The target is the bacterial ribonuclease VapC.

Target sequence: MIILDTNVLSELLRPAPEPRVEQWLSAQDGLNVYLTSISEAELRYGLAIMGNGKRRAALVDAVDSILREDLAGRILPFDSAAAQSYAAISAARRSAGRPIAQADCQIASIAHTRGASVATRNTPDFEGCEIDLINPWTTA

Starting nanobody, numbered sequentially along the chain: QLQLVESGGGLVQAGGSLRLSCTASGSIEVMGWFRQGPGKEREFVAVITRGGGRPYYVDSVKGRFTISRDNAKNTLYLQMNSLKSEDTAVYYCAALALVYDHPDYWGKGTRVTVSS

This is the structural model for those sequences.
Amino acid sequence: MIILDTNVLSELLRPAPEPRVEQWLSAQDGLNVYLTSISEAELRYGLAIMGNGKRRAALVDAVDSILREDLAGRILPFDSAAAQSYAAISAARRSAGRPIAQADCQIASIAHTRGASVATRNTPDFEGCEIDLINPWTTA
Amino acid sequence: QLQLVESGGGLVQAGGSLRLSCTASGSIEVMGWFRQGPGKEREFVAVITRGGGRPYYVDSVKGRFTISRDNAKNTLYLQMNSLKSEDTAVYYCAALALVYDHPDYWGKGTRVTVSS
């Protein structure tokens, strides 16, 4: 089970994504690739702050199609089990003088609860969260 | 330096058909067609995802236009049937960014003229 951080998702949704990242994703079993509701919220927020119009309406519909059809059943919620991991991870990072951002902590907590790896460009942001990390930009 | 090259425009009588093509120099998640009529702003026509899910159309072309793509050829199509004089425009191929802080990419356009 591999959870994509928001920055991996954002790269894949740009026109002409980094070839290394595309190649890494294509080498994965598609049934092993997951998102979180945290990354979904960030993507949908980005659409909501675009200028109003038919372009935005079309992109909202395109994102709905990708998420509901291509990733059906593979968007993981921040649930009560993840909240327990969140408290432990956030407190440990604070005690170490290295506070973790709320969104990153939520993603790490979902991954920790599920025994999943996190794919991210920013592996230092997730250090000390007791999860396996993958950087698709540097992994061939 | 993503490049988009449109073709297939021309002069056609009302009620006729045309098929537009757009070849991209790379793989794109969301592609679409826009058009700009004389003295008008560029307007949305249709969009399709790489997976080919449910294409999305502006109401004025629904049932007459069909967007499709061939991912192996990086080529986007627009089949235009039952053409009307109101469809006269320069048609632009677009690679649409799904992230708010990245620009879209545009082709140079292909002209469609519908005569009565």

Every structure and outcome here is a computed prediction, and none is a measurement.

## Trial 1: R54K

With R54K, the binder's predicted affinity slips. Its R54 only grazes target D61, S65 and E69, and the lysine variant cannot be placed reliably on VapC. Both side chains are positive, and such light contacts do not explain the loss. The starting design remains the current lead.

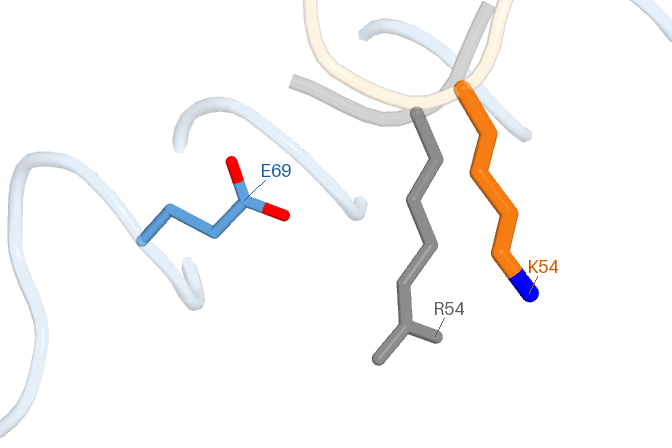
R54K, with the old side chain in gray, the new one in orange and target E69 in blue. Each close-up shows one of several predicted models, with close polar atoms joined by dashes; the discussion ignores those that don't recur across predictions.

## Trial 2: L96D

Modeling suggests that, upon L96D, the binder loses a great deal of affinity. Its L96 rests against target L59, one leucine on another, while the aspartate variant has no convincing binding mode. A likely reason is the cost of stripping water from a charge to bury it against a nonpolar side chain.

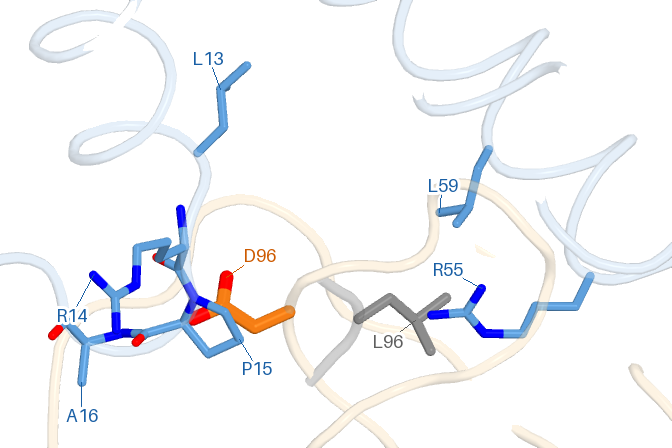
L96D laid onto the earlier design's pose, near target L13, R55 and L59.

## Trial 3: Y100P

Against the current lead, Y100P is predicted to make a better binder. The tyrosine lies on G46, I49 and M50 of a target helix. Proline keeps the G46 and M50 contacts, and elsewhere binder L2 reaches target P15. The large ring seems dispensable, and proline may help by stiffening the binder's loop. We carry Y100P forward.

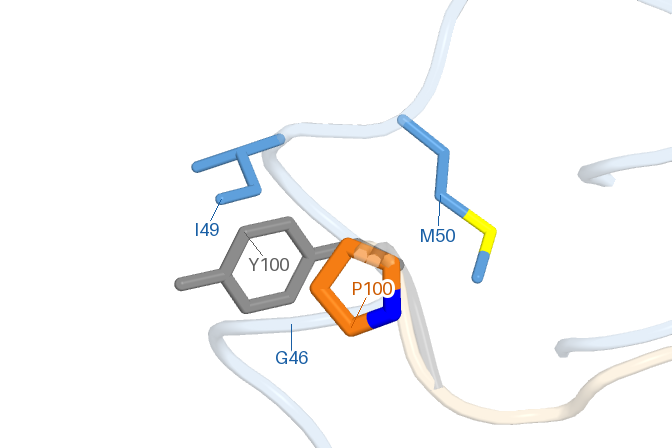
Y100P beside target G46, I49 and M50.

## Trial 4: T49R, A97L and L98V

Where T49R, A97L and L98V are made together, computed affinity falls sharply. In the current lead, T49 touches target A62, and A97 sits on target P15 with a backbone hydrogen bond to target R55. Binder L98 nestles among target L13, L59 and V63 and bonds to L13 backbone to backbone.

The variant finds no clear pose. Two larger side chains may crowd the interface while valine leaves a gap, but we cannot separate these effects.

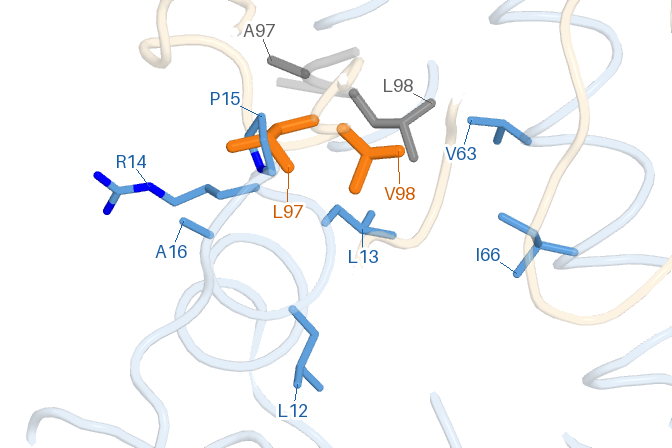
L98V and A97L laid onto the earlier design's pose, near target L13, P15 and V63.

## Trial 5: L98F

Upon L98F, the model suggests a heavy loss of affinity. The leucine's fit against target L13, L59 and V63 gives way to an uncertain complex. Phenylalanine is also hydrophobic, so shape probably matters: a rigid, flat ring may not fit where a branched chain does.

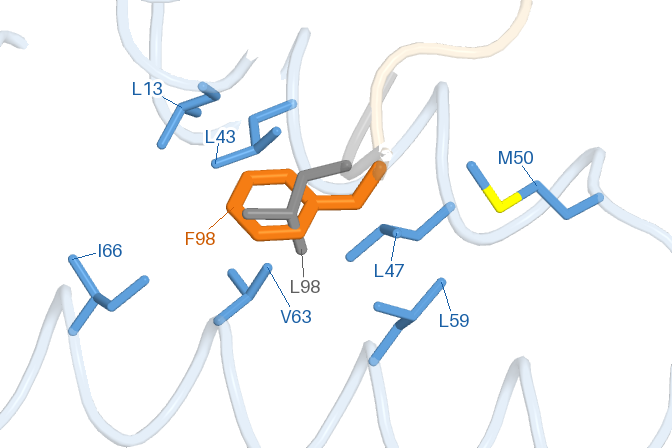
L98F among target L13, L59, V63 and their neighbors.

## Trial 6: E29Y

Compared with the current lead, E29Y is expected to give a far poorer binder. Binder E29 leans on target I66, close to the like charge of target D70. You might think removing that repulsion would help, yet the variant has no dependable pose. Perhaps tyrosine is too bulky, though the contacts leave the cause open.

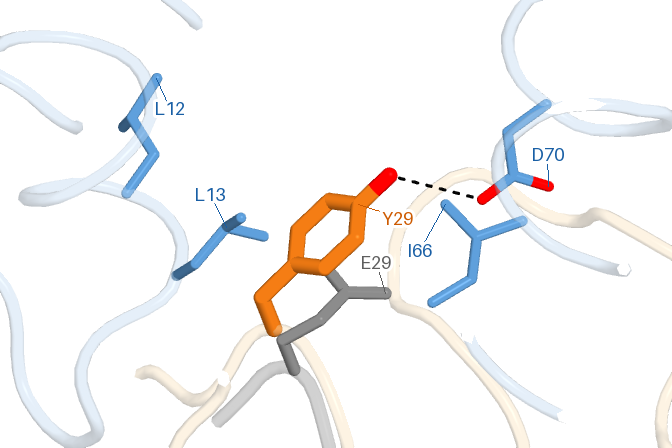
E29Y near target L12, L13, I66 and D70.

## Trial 7: L98K

With L98K, predicted affinity plunges. The binder gives up the leucine that meets target L13, L59 and V63, and no longer docks convincingly. Lysine is flexible, but those three nonpolar side chains presumably offer nothing to offset burying its charged tip.

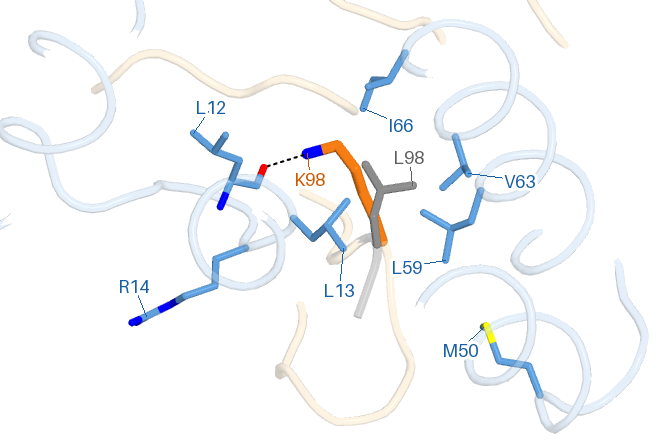
L98K with target L13, M50, L59 and V63.

## Trial 8: Y105F

Modeling suggests that the binder retains its affinity upon Y105F. Either ring lies against target P15, so the tyrosine hydroxyl appears to add little. With no clear gain, the current lead keeps Y105.

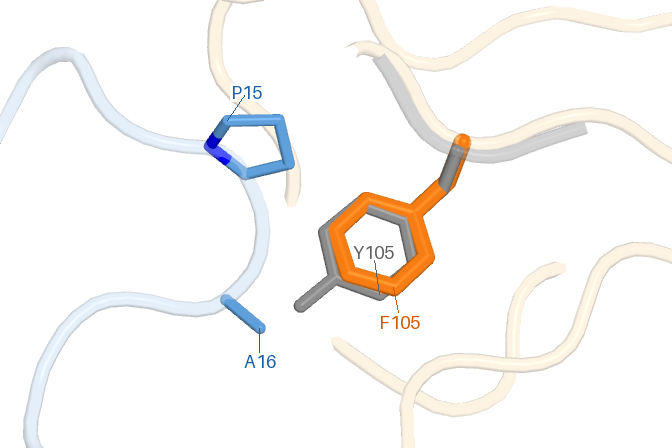
Y105F beside target P15 and A16.

## Trial 9: E29D, D104R and Y105W

Together, E29D, D104R and Y105W are predicted to leave a much weaker binder. Beforehand, the three binder residues respectively touch target I66, form a salt bridge with target R55 and cover target P15. Afterward, no trustworthy pose emerges. Turning a salt bridge into two facing positive charges is a plausible cause, but the other mutations may contribute.

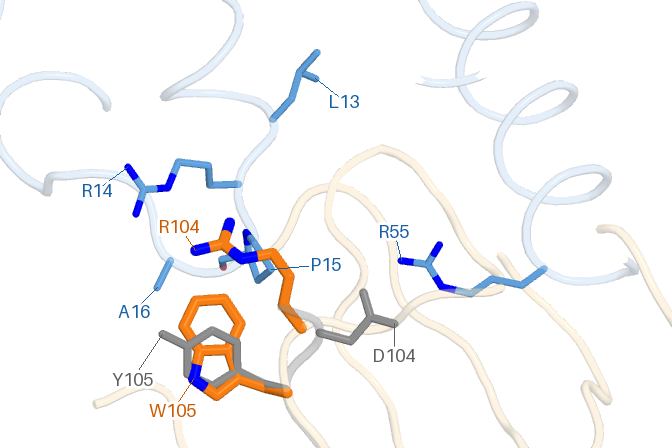
D104R and Y105W laid onto the earlier design's pose, near target P15, A16 and R55.

## Trial 10: D104G

Where D104G is made alone, modeled affinity drops steeply. Glycine removes the carboxylate that pairs with target R55, and the binder's placement becomes doubtful. This single mutation suggests that the salt bridge matters, although glycine may also loosen the backbone.

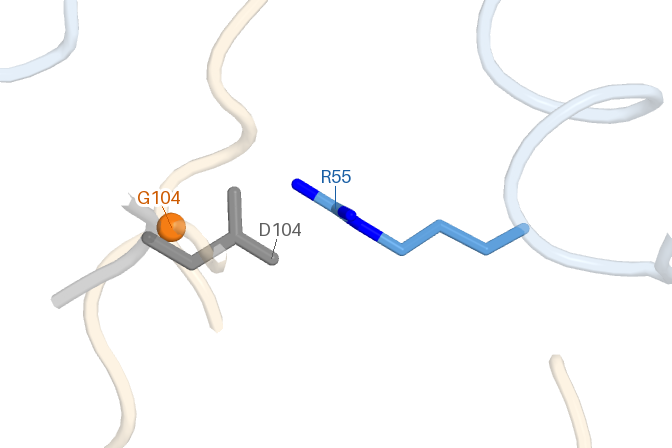
D104G opposite target R55.

## Trial 11: V99Q

The model suggests that, upon V99Q, the binder gains affinity. Valine simply touches target S10, whereas glutamine keeps that contact and adds a hydrogen bond. A polar amide plausibly suits a serine better.

Elsewhere, binder V58 and P100 pick up target K54 and I49, respectively. Binder L98 loses its backbone bond to target L13, and binder H102 leaves target P15, so the gain may reflect a wider adjustment. V99Q joins Y100P in the current lead.

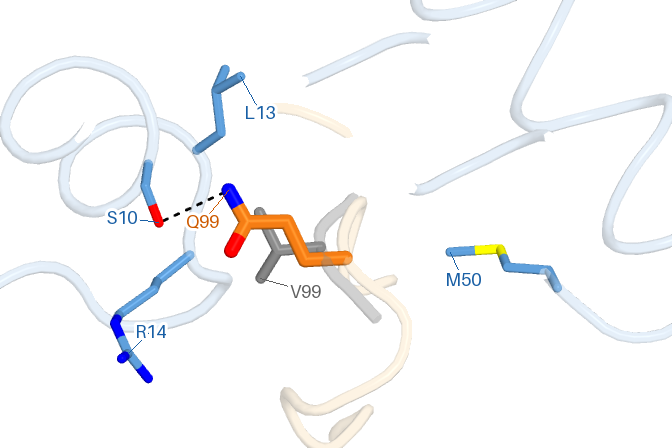
V99Q near target S10, L13, R14 and M50.

## Trial 12: R54H

Against the current lead, R54H is predicted to leave binding about the same. Binder R54 now forms salt bridges with target D61 and D64, while histidine only brushes target D61 and E69. Binder V58 also loses contact with target K54. The bridges seem to be worth little, perhaps because water competes for these charges. We keep the arginine.

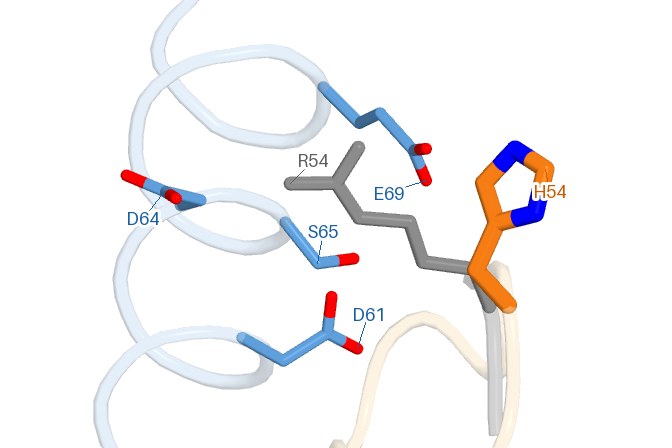
R54H facing target D61, D64, S65 and E69.

## Trial 13: V30N

With V30N, computed affinity falls a long way. Binder V30 makes a small nonpolar contact with A62 on a target helix, and the asparagine variant has no well-defined pose. An alanine side chain cannot hydrogen-bond, so the amide would probably give up water for little in return.

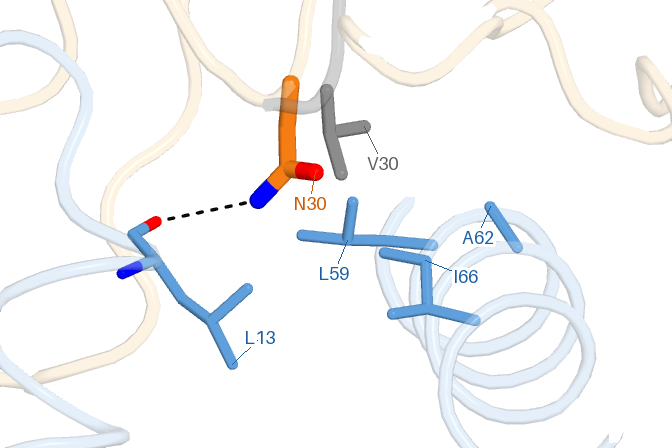
V30N near target L13, L59, A62 and I66.

## Trial 14: Y56F, L98Y and D104A

Upon Y56F, L98Y and D104A, modeling points to a large loss of affinity. In the current lead, Y56 lies along target A57, A58 and D61, L98 meets the target's hydrophobic patch, and D104 pairs with target R55. The variant cannot be positioned with confidence. Earlier single mutations make the last two changes suspect, but this trial isolates none of the three.

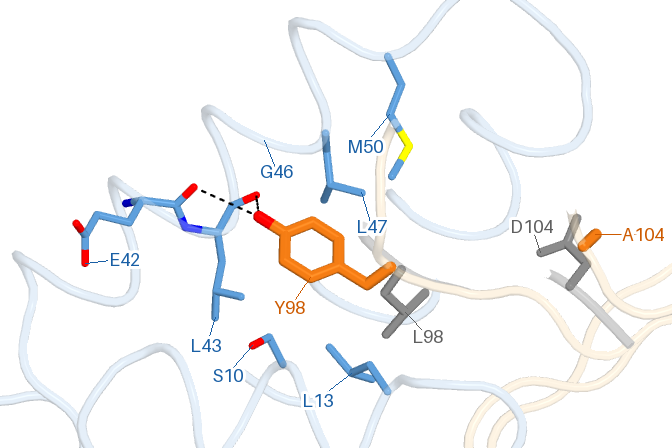
L98Y and D104A, with target residues including L13, L43, L47 and M50.

## Trial 15: A97S

A97S is expected to leave the binder roughly level with the current lead. Alanine touches target P15, while serine instead shows a backbone hydrogen bond to target R55, as alanine does in earlier models.

Binder E29 and A95 gain contacts with target L13 and P15, respectively. Meanwhile, binder Q99 loses its packing against target S10, and binder H102 lets go of target R14. These shifts may cancel, and A97 stays.

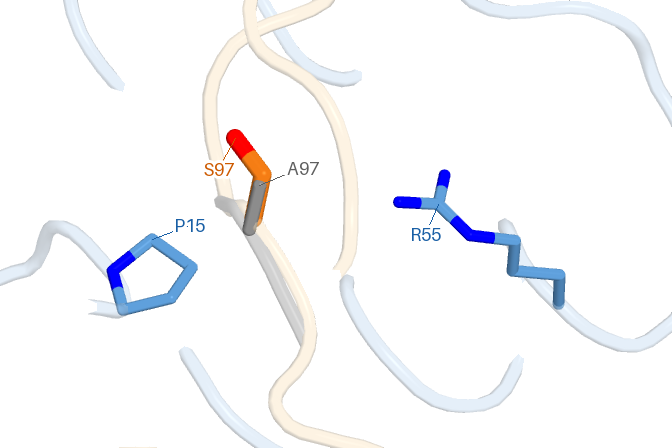
A97S with target P15 and R55.

## Trial 16: T49K, R54Y and Y56M

Where T49K, R54Y and Y56M are combined, predicted affinity tumbles. Binder K49 keeps target A62 but trades I66 for S65. Binder Y54 merely skims target D61, without the arginine's salt bridges, and binder M56 holds target A57 and A58 but loses D61.

Binder V30 also comes off target A62, although binder H102 gains packing and a hydrogen bond with target S10. The fit along the target helix seems to loosen, but we cannot blame any one mutation.

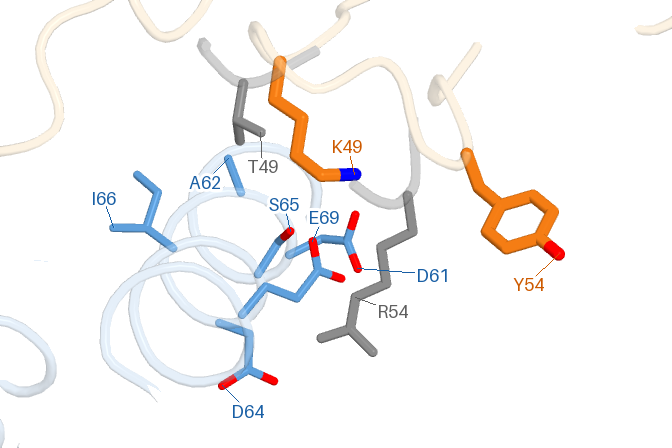
T49K and R54Y along target D61, A62, D64, S65 and I66.

## Trial 17: I28P, G51S and H102V

Modeling suggests that, upon I28P, G51S and H102V, the binder gains affinity. Its P28 settles against target P15, which isoleucine hardly reaches. Its S51 hydrogen-bonds to target D70, which glycine only grazes, and its V102 stays against target R14 without the histidine's hydrogen bond. Binder E29 also gains target L13, while binder L2 loses target A16.

Closer packing and a hydroxyl paired with a carboxylate could explain the gain, but the credit belongs to the set. We keep all three mutations.

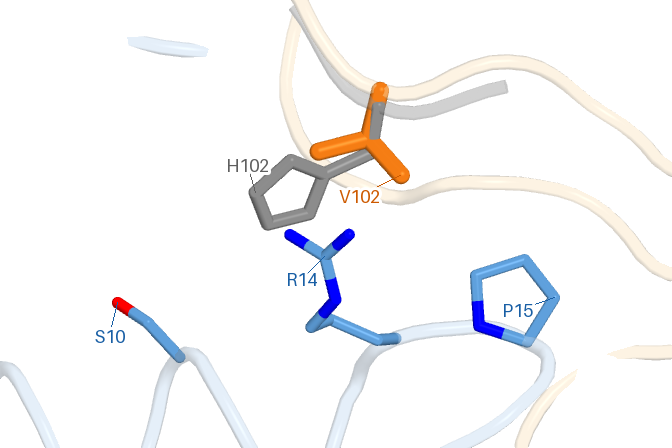
H102V near target S10, R14 and P15.

## What VapC asks of a binder

The best design overall carries I28P, G51S, V99Q, Y100P and H102V. It is predicted to bind far better than the start, with a confidently modeled interface.

Final sequence: QLQLVESGGGLVQAGGSLRLSCTASGSPEVMGWFRQGPGKEREFVAVITRSGGRPYYVDSVKGRFTISRDNAKNTLYLQMNSLKSEDTAVYYCAALALQPDVPDYWGKGTRVTVSS

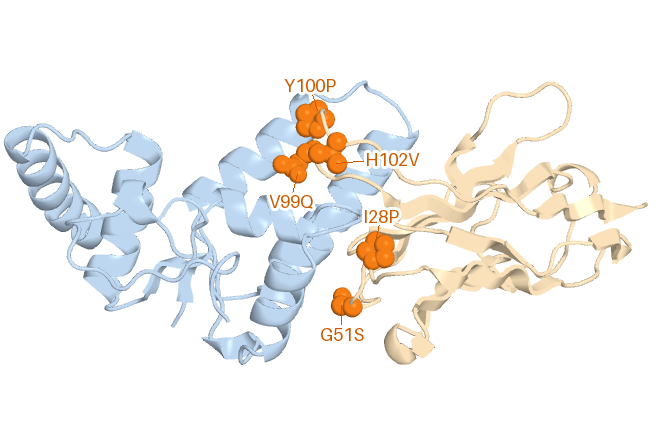
The whole final complex, with the target in pale blue, the binder in pale orange and side chains that differ from the start as orange spheres.

The predictions favor a closely fitted nonpolar center: binder L98 against target L13, L59 and V63, binder L96 on target L59, and binder V30 on target A62. They also favor aspartate at binder position 104, paired with target R55. The binder's F44, V47, T49 and Y56 line the target helix running from K54 to I66, though none is tested alone.

Around that center, the models prefer proline at binder position 100 and glutamine at 99, although the glutamine's bond to target S10 is not seen in the final complex. Binder P28, S51 and V102 are favored as a group. There is room for tyrosine or phenylalanine at binder position 105, alanine or serine at 97, and arginine or histidine at 54, where lysine fares worse.

What the predictions most clearly tell us to avoid in the binder is a charge at 96 or 98, an aromatic ring at 98 or 29, a polar amide at 30, and the loss of the acidic side chain at 104.